A nanobody against a Bacillus benzoate catabolism regulator

The starting design is a nanobody with this sequence: DVQLVESGGGLVQPGGSLRLSCAASGFIFSDYYVGWFRQAPGKEREFIGTINSSGRVFWYAVSEKGRFTISRDNSKNTLYLQMNSLRPEDTAVYYCARISLDDDDDGSFYWGQGTLVTVSS

Its target is the anaerobic benzoate catabolism transcriptional regulator from Bacillus, or possibly one domain of it: MASKEFGLYIKILREEKGFHSQRALSSKIGVSNATIARIERGETSASYETLCKMADVFSIDYRDLVDKQDSFEEPKEMTLHEKLKMLNEGQLRKINQLLDELLKGK

Computed backbone of the complex, before any changes:
Amino acid sequence: MASKEFGLYIKILREEKGFHSQRALSSKIGVSNATIARIERGETSASYETLCKMADVFSIDYRDLVDKQDSFEEPKEMTLHEKLKMLNEGQLRKINQLLDELLKGK
Amino acid sequence: DVQLVESGGGLVQPGGSLRLSCAASGFIFSDYYVGWFRQAPGKEREFIGTINSSGRVFWYAVSEKGRFTISRDNSKNTLYLQMNSLRPEDTAVYYCARISLDDDDDGSFYWGQGTLVTVSS
């Protein structure tokens, strides 16, 4: 789904590719400026068609953009507690060892 | 007025390290993504990395992989770039940038003046 992180990624990518405004990109690929603006603000995800058009003008593989958008669609940041729940016993022992070392030193 | 002032650049030998700083003023630093770019002579400006308002780093350029670290200190309104294992190809003017996610105008990126890093034996 939509993410601010993907929006930031697109903003930086277009800057690197010489599109120094949203209008510069939107004009080139034939979408409204509002479409680019909403994507970059993380208010909406880019459609498959829009990603393909972006990839074409950026001279990159569209699958790279699709994969990038999907990687940022995590619904929320995990708390420390939630992260710990995902670890196996060996990993938890390593984390506990590190905590013991940190508590001894400071 | 928004100001971003880079410092810490200079001449360094290959394999050496430098720490760049970017002092920010004129805006609420903790509300913004900030990042580092560089521009070598005769080349386009290249993205290095960005760090979000809570201090989480997003998207390092592949070319710096593992050698550069971005951090920020919101209490000092300062962005940092730690560069290790420097190579001659890292020679460039390094710019910090404020990056706005709310892009209603042409002010998405606000750039500092840059600081020169020269890596030469």

The nanobody lies along a target helix. Its Tyr33, Phe47, Thr50, Trp59, Ile99 and Leu101 cover a hydrophobic patch formed by target Leu8, Tyr9 and Ile12. Binder Phe109 rests against target Lys11, Ile12 and Glu15, while binder Phe58 and Trp111 meet target Glu5 and Glu15, respectively. Numbering is sequential along each chain and follows no antibody scheme. All structures and outcomes here are computed, and none is measured.

1. Taken alone, the mutant with glycine in place of Tyr33 is predicted to bind about as tightly as the starting design, which remains the incumbent. Packing on target Leu8 disappears with this CDR1 ring, and the pose shifts. New hydrogen bonds from binder Asp106 to target Ser21 and Gln22 may offset the loss.

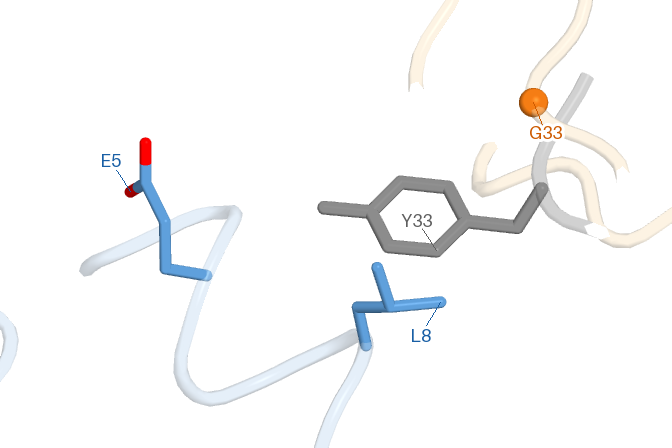
Glycine in place of Tyr33 near target Glu5 and Leu8, with the old side chain gray, the new residue orange and the target's residues blue. Throughout, dashed lines are the polar contacts of just the one model drawn; only those that persist from model to model count as bonds in the text.

2. Glutamine in place of Asp102, compared with the incumbent, is predicted to preserve affinity, and is not kept. The CDR3 aspartate has no steady partner and the glutamine only grazes target Lys4 and Arg41, so the charge appears dispensable in this pose.

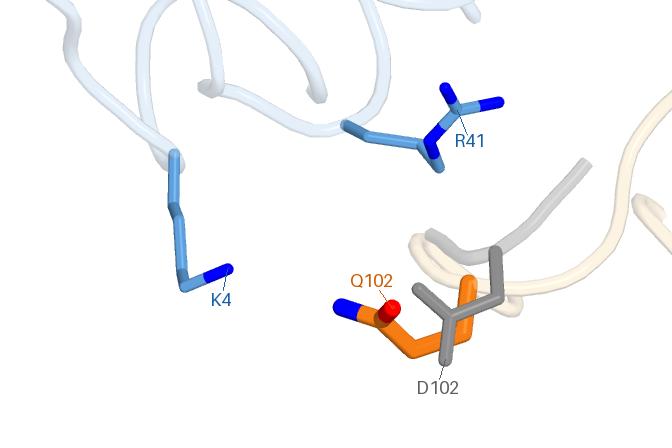
Glutamine in place of Asp102, with target Lys4 and Arg41.

3. With tyrosine in place of Trp59 and serine in place of Leu101, the modelled complex seems more tightly bound, and both edits are carried forward. Position 59 in CDR2 lets go of target Tyr9 and Ile12, and position 101 in CDR3 of target Lys4 and Leu8. The pose shifts, and the backbones of binder Ile99 and Gly107 gain hydrogen bonds to target Lys11 and Arg14, respectively. These may outweigh the lost packing, though neither edit can be credited alone.

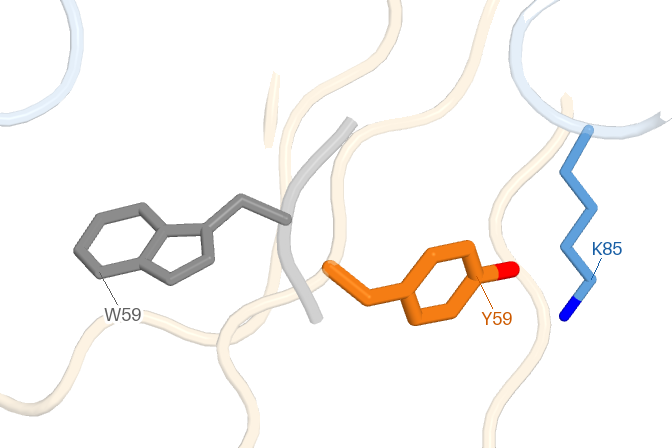
Tyrosine in place of Trp59 near target Lys85, with the old binder laid onto the new pose.

4. Taken alone, the mutant with lysine in place of Phe109 is expected to bind far less tightly than the incumbent. The CDR3 ring lies across target Lys11, Ile12 and Glu15, whereas the mutant cannot be placed reliably. Lysine probably covers the isoleucine poorly and brings like charges together.

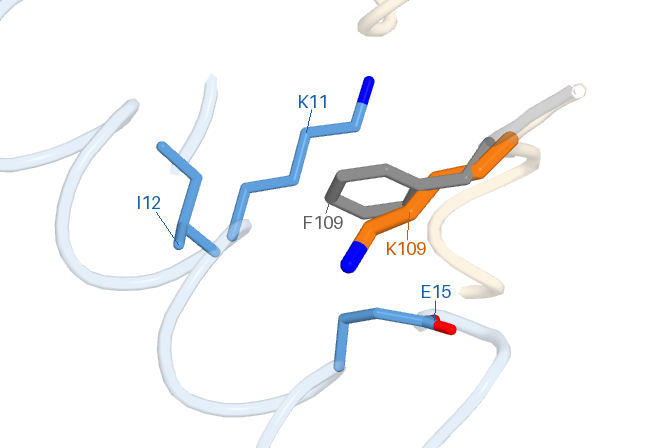
Lysine in place of Phe109, laid onto the earlier pose beside target Lys11, Ile12 and Glu15.

5. Glycine in place of Arg56 is predicted to leave affinity about the same, and the incumbent stands. A salt bridge from CDR2 to target Glu5 is lost. It apparently adds little, as is common when water competes for both charges.

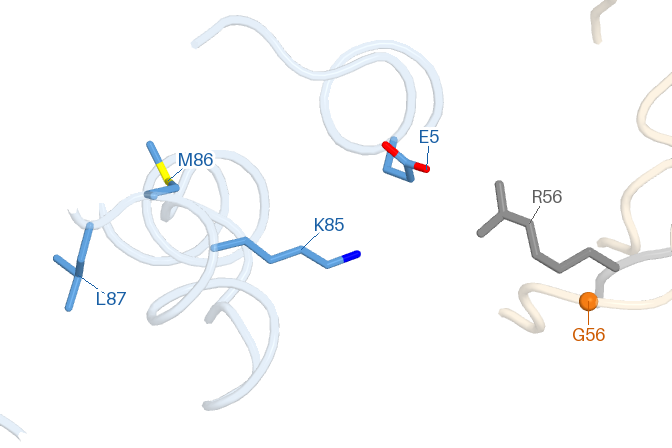
Glycine in place of Arg56, with target Glu5, Lys85, Met86 and Leu87.

6. With aspartate in place of both Ser100 and Ser108, the modelled complex seems far more loosely bound. Both CDR3 serines brush target Lys11, and the first also brushes Leu8, but the mutant finds no convincing orientation. Stripping water from two carboxylates may cost more than the lysine repays, although either edit could be responsible.

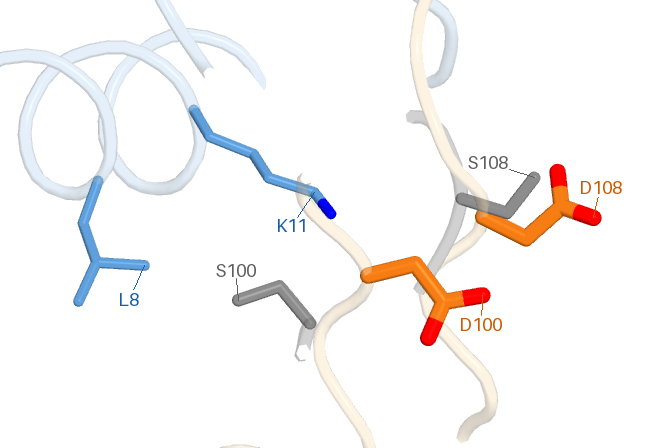
Aspartates in place of Ser100 and Ser108, laid onto the earlier pose beside target Leu8 and Lys11.

7. Taken alone, the mutant with glutamate in place of Asp102 may well, by prediction, bind more tightly than the incumbent, and replaces it. Either acid only skims target Lys4, but binder Ser100 gains a hydrogen bond to that lysine. The longer side chain may help indirectly, by adjusting the loop.

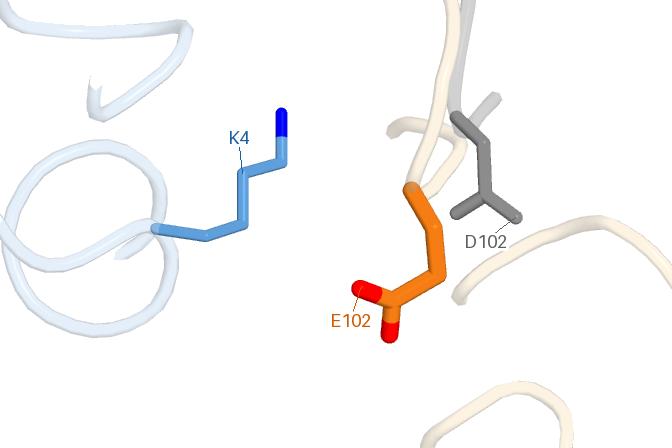
Glutamate in place of Asp102, with target Lys4.

8. Valine in place of Ser101, compared with the incumbent, is predicted to reduce affinity. The serine's backbone now hydrogen-bonds to target Lys4, whereas valine packs against target Lys4, Leu8 and Arg41 in a shifted pose. The bonds from binder Ile99 to target Lys11 and binder Ser100 to target Lys4 also break, and the new contacts apparently fail to compensate.

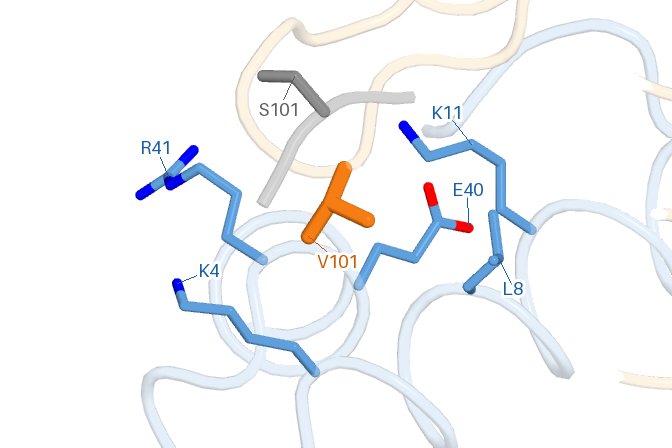
Valine in place of Ser101 near target Lys4, Leu8 and Arg41, with the old binder laid onto the new pose.

9. With alanine in place of Gly107, the computed complex seems more loosely bound. The backbone hydrogen bond at this CDR3 position moves from target Arg14 to Lys11, the pose shifts, and binder Phe47 loses its hold on target Glu16. The loop may need glycine's small size or its backbone freedom.

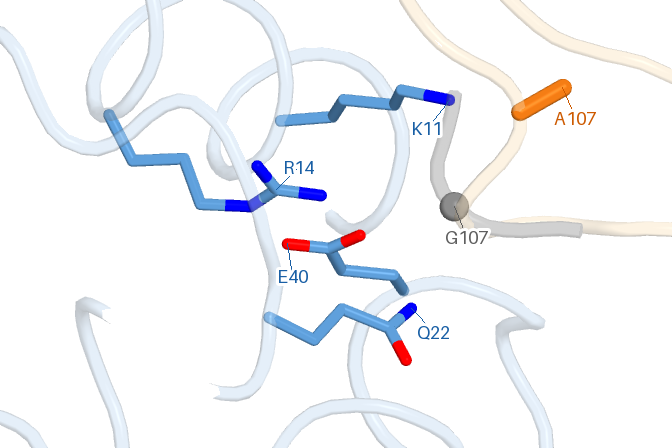
Alanine in place of Gly107, with target Lys11, Arg14, Gln22 and Glu40.

10. Taken alone, the mutant with serine in place of Phe109 is expected to bind far less tightly than the incumbent. Serine hardly reaches target Lys11, Ile12 and Glu15, which the ring covers, and the pose shifts. Together with the lysine mutant, this suggests that the position needs a broad nonpolar surface.

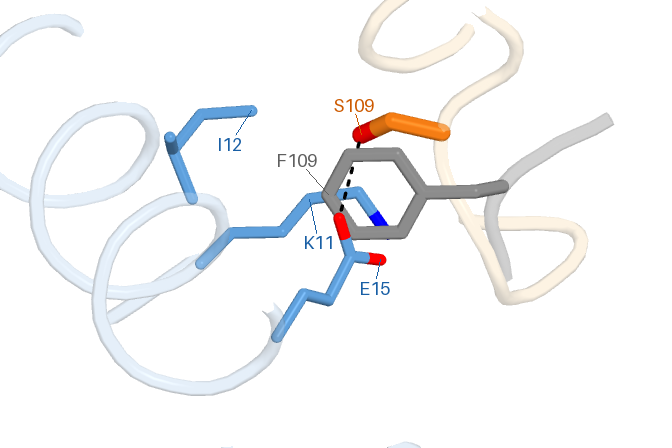
Serine in place of Phe109, with target Lys11, Ile12 and Glu15.

11. Glutamine in place of Gly107, compared with the incumbent, is predicted to reduce affinity sharply. Where glycine bonds through its backbone to target Arg14, the mutant yields no dependable binding geometry. A longer side chain plausibly aggravates the difficulty seen with alanine.

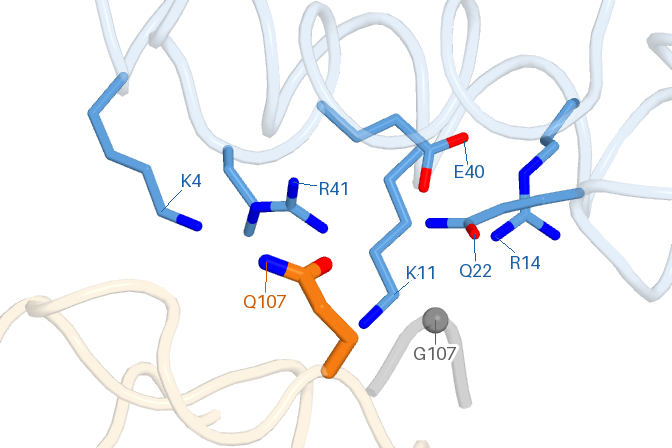
Glutamine in place of Gly107, laid onto the earlier pose near target Lys11, Arg14, Gln22 and Glu40.

12. With methionine in place of Tyr33 and tyrosine in place of Asp105, the modelled complex seems far more loosely bound. Methionine keeps the contact with target Leu8. In CDR3, tyrosine lies against target Lys4 and Arg41 but forfeits the aspartate's salt bridge to target Lys11, and binder Ser100 and Ser108 lose hydrogen bonds. These polar losses are a plausible cause, though the edits are not tested separately.

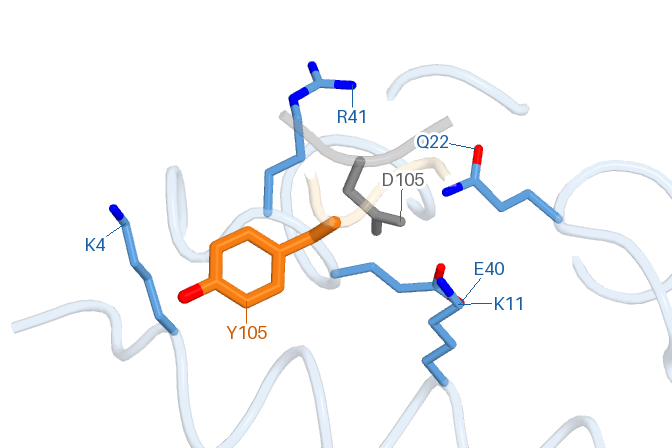
Tyrosine in place of Asp105, with target Lys4, Lys11, Glu40 and Arg41.

13. The mutant with tyrosine in place of Phe58 and methionine in place of Ile99 is expected to bind far less tightly than the incumbent. Phe58 in CDR2 contacts target Glu5, Leu8 and Phe72, and Ile99 in CDR3 sits on target Leu8 and Ile12. The mutant has no trustworthy placement, perhaps because the added hydroxyl or the unbranched chain fits this patch poorly.

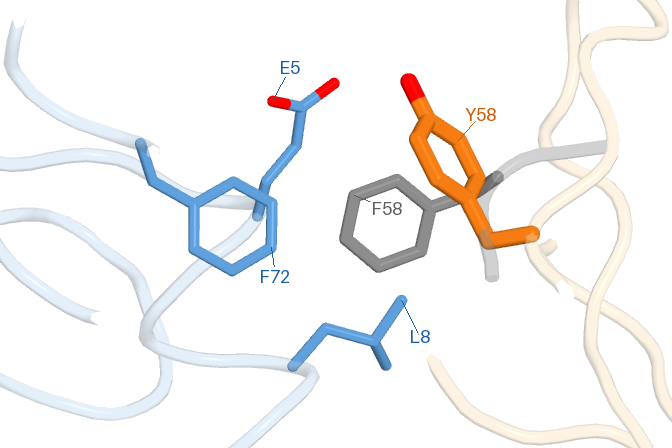
Tyrosine in place of Phe58, laid onto the earlier pose beside target Glu5, Leu8 and Phe72.

14. Tyrosine in place of Gly107, compared with the incumbent, is predicted to reduce affinity greatly. No reliable pose emerges to show the fate of the backbone bond to target Arg14. As with alanine and glutamine, the likely reading is that this turn tolerates side chains poorly.

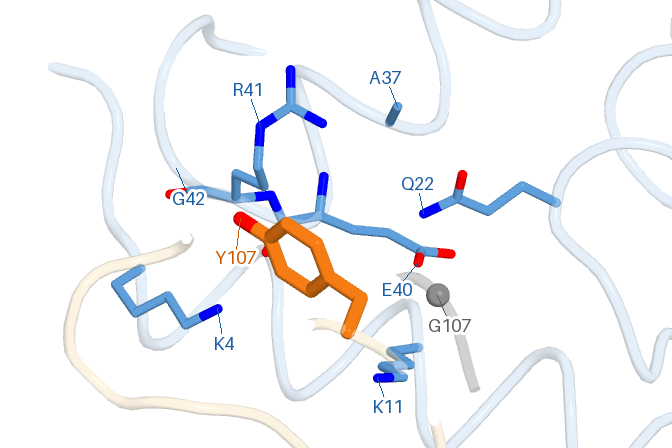
Tyrosine in place of Gly107, laid onto the earlier pose near target Lys11, Gln22, Glu40 and Arg41.

15. With glycine in place of Ser53, the modelled complex seems more tightly bound, and the edit is kept. Neither residue at this CDR2 position has a steady target contact. Binder Asp104 gains a backbone hydrogen bond to target Lys4 and a salt bridge to target Arg41, but the contacts do not explain how the edit reaches CDR3.

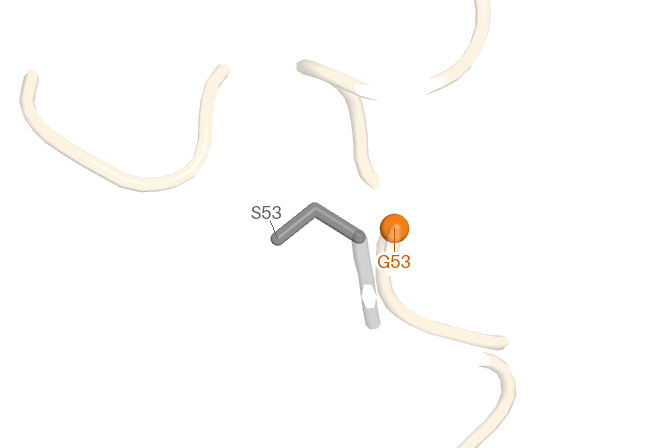
Glycine in place of Ser53, with no target residue near enough to draw.

16. Taken alone, the mutant with valine in place of Ile99 may well, by prediction, bind less tightly than the incumbent. Valine keeps the backbone bond to target Lys11 and the packing on Ile12 but, one carbon shorter, loses Leu8. Binder Asp104 also loses its new interactions, so isoleucine's reach may help seat the loop.

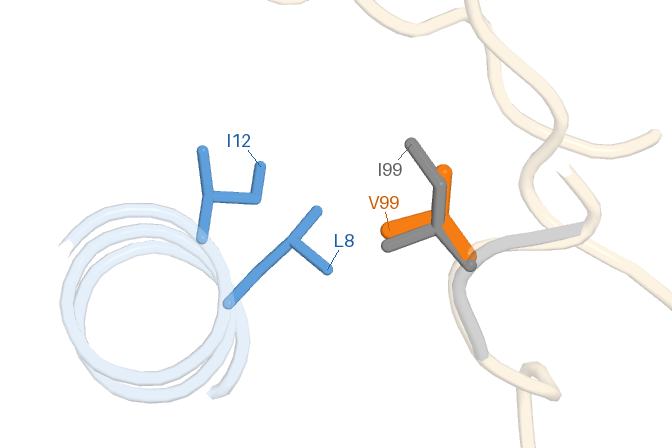
Valine in place of Ile99 near target Leu8 and Ile12, with the old binder laid onto the new pose.

17. Tyrosine in place of Asp105 with alanine in place of Phe109 is predicted to reduce affinity far below the incumbent's. The pair removes the acid that bridges to target Lys11 and the ring that covers it, and no credible pose remains. This agrees with earlier mutants at both positions, without isolating either edit.

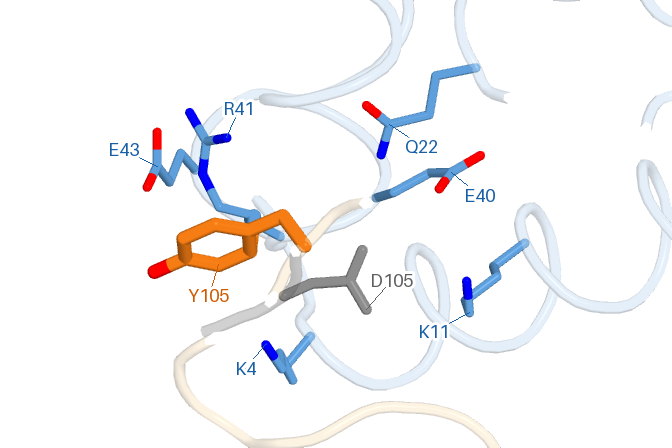
Tyrosine in place of Asp105, with target Lys4, Lys11, Glu40, Arg41 and Glu43.

The best design is mutant 15, which carries Gly53, Tyr59, Ser101 and Glu102. It is predicted to bind far better than the starting design, and its interface is modelled with moderate confidence. Its sequence is: DVQLVESGGGLVQPGGSLRLSCAASGFIFSDYYVGWFRQAPGKEREFIGTINGSGRVFYYAVSEKGRFTISRDNSKNTLYLQMNSLRPEDTAVYYCARISSEDDDDGSFYWGQGTLVTVSS

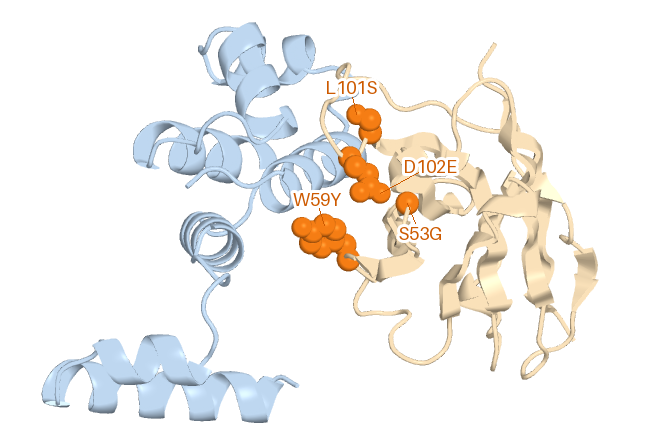
The final complex, with the target pale blue, the binder pale orange and side chains that differ from the start as orange spheres.

The predictions favor nonpolar cover for the target helix, above all an aromatic ring at binder position 109 and isoleucine at 99, spanning target Leu8 and Ile12. Binder Phe47, Phe58, Tyr59 and Trp111 add aromatic packing around them.

They also favor a polar CDR3 that engages the target's basic residues. Binder Ser100 and Ser101 bond to target Lys4, the binder's acids at 104 and 105 pair with target Arg41 and Lys11, and binder Gly107 offers its backbone to target Arg14. Glu102 and Gly53 in the binder seem to help indirectly, while its Tyr33 and Arg56 appear dispensable where tested alone.

The predictions disfavor small or charged replacements at binder position 109, valine at 99 or 101, and every side chain tried at 107. On the weaker evidence of paired edits, they also disfavor tyrosine at 105 and aspartates at both 100 and 108.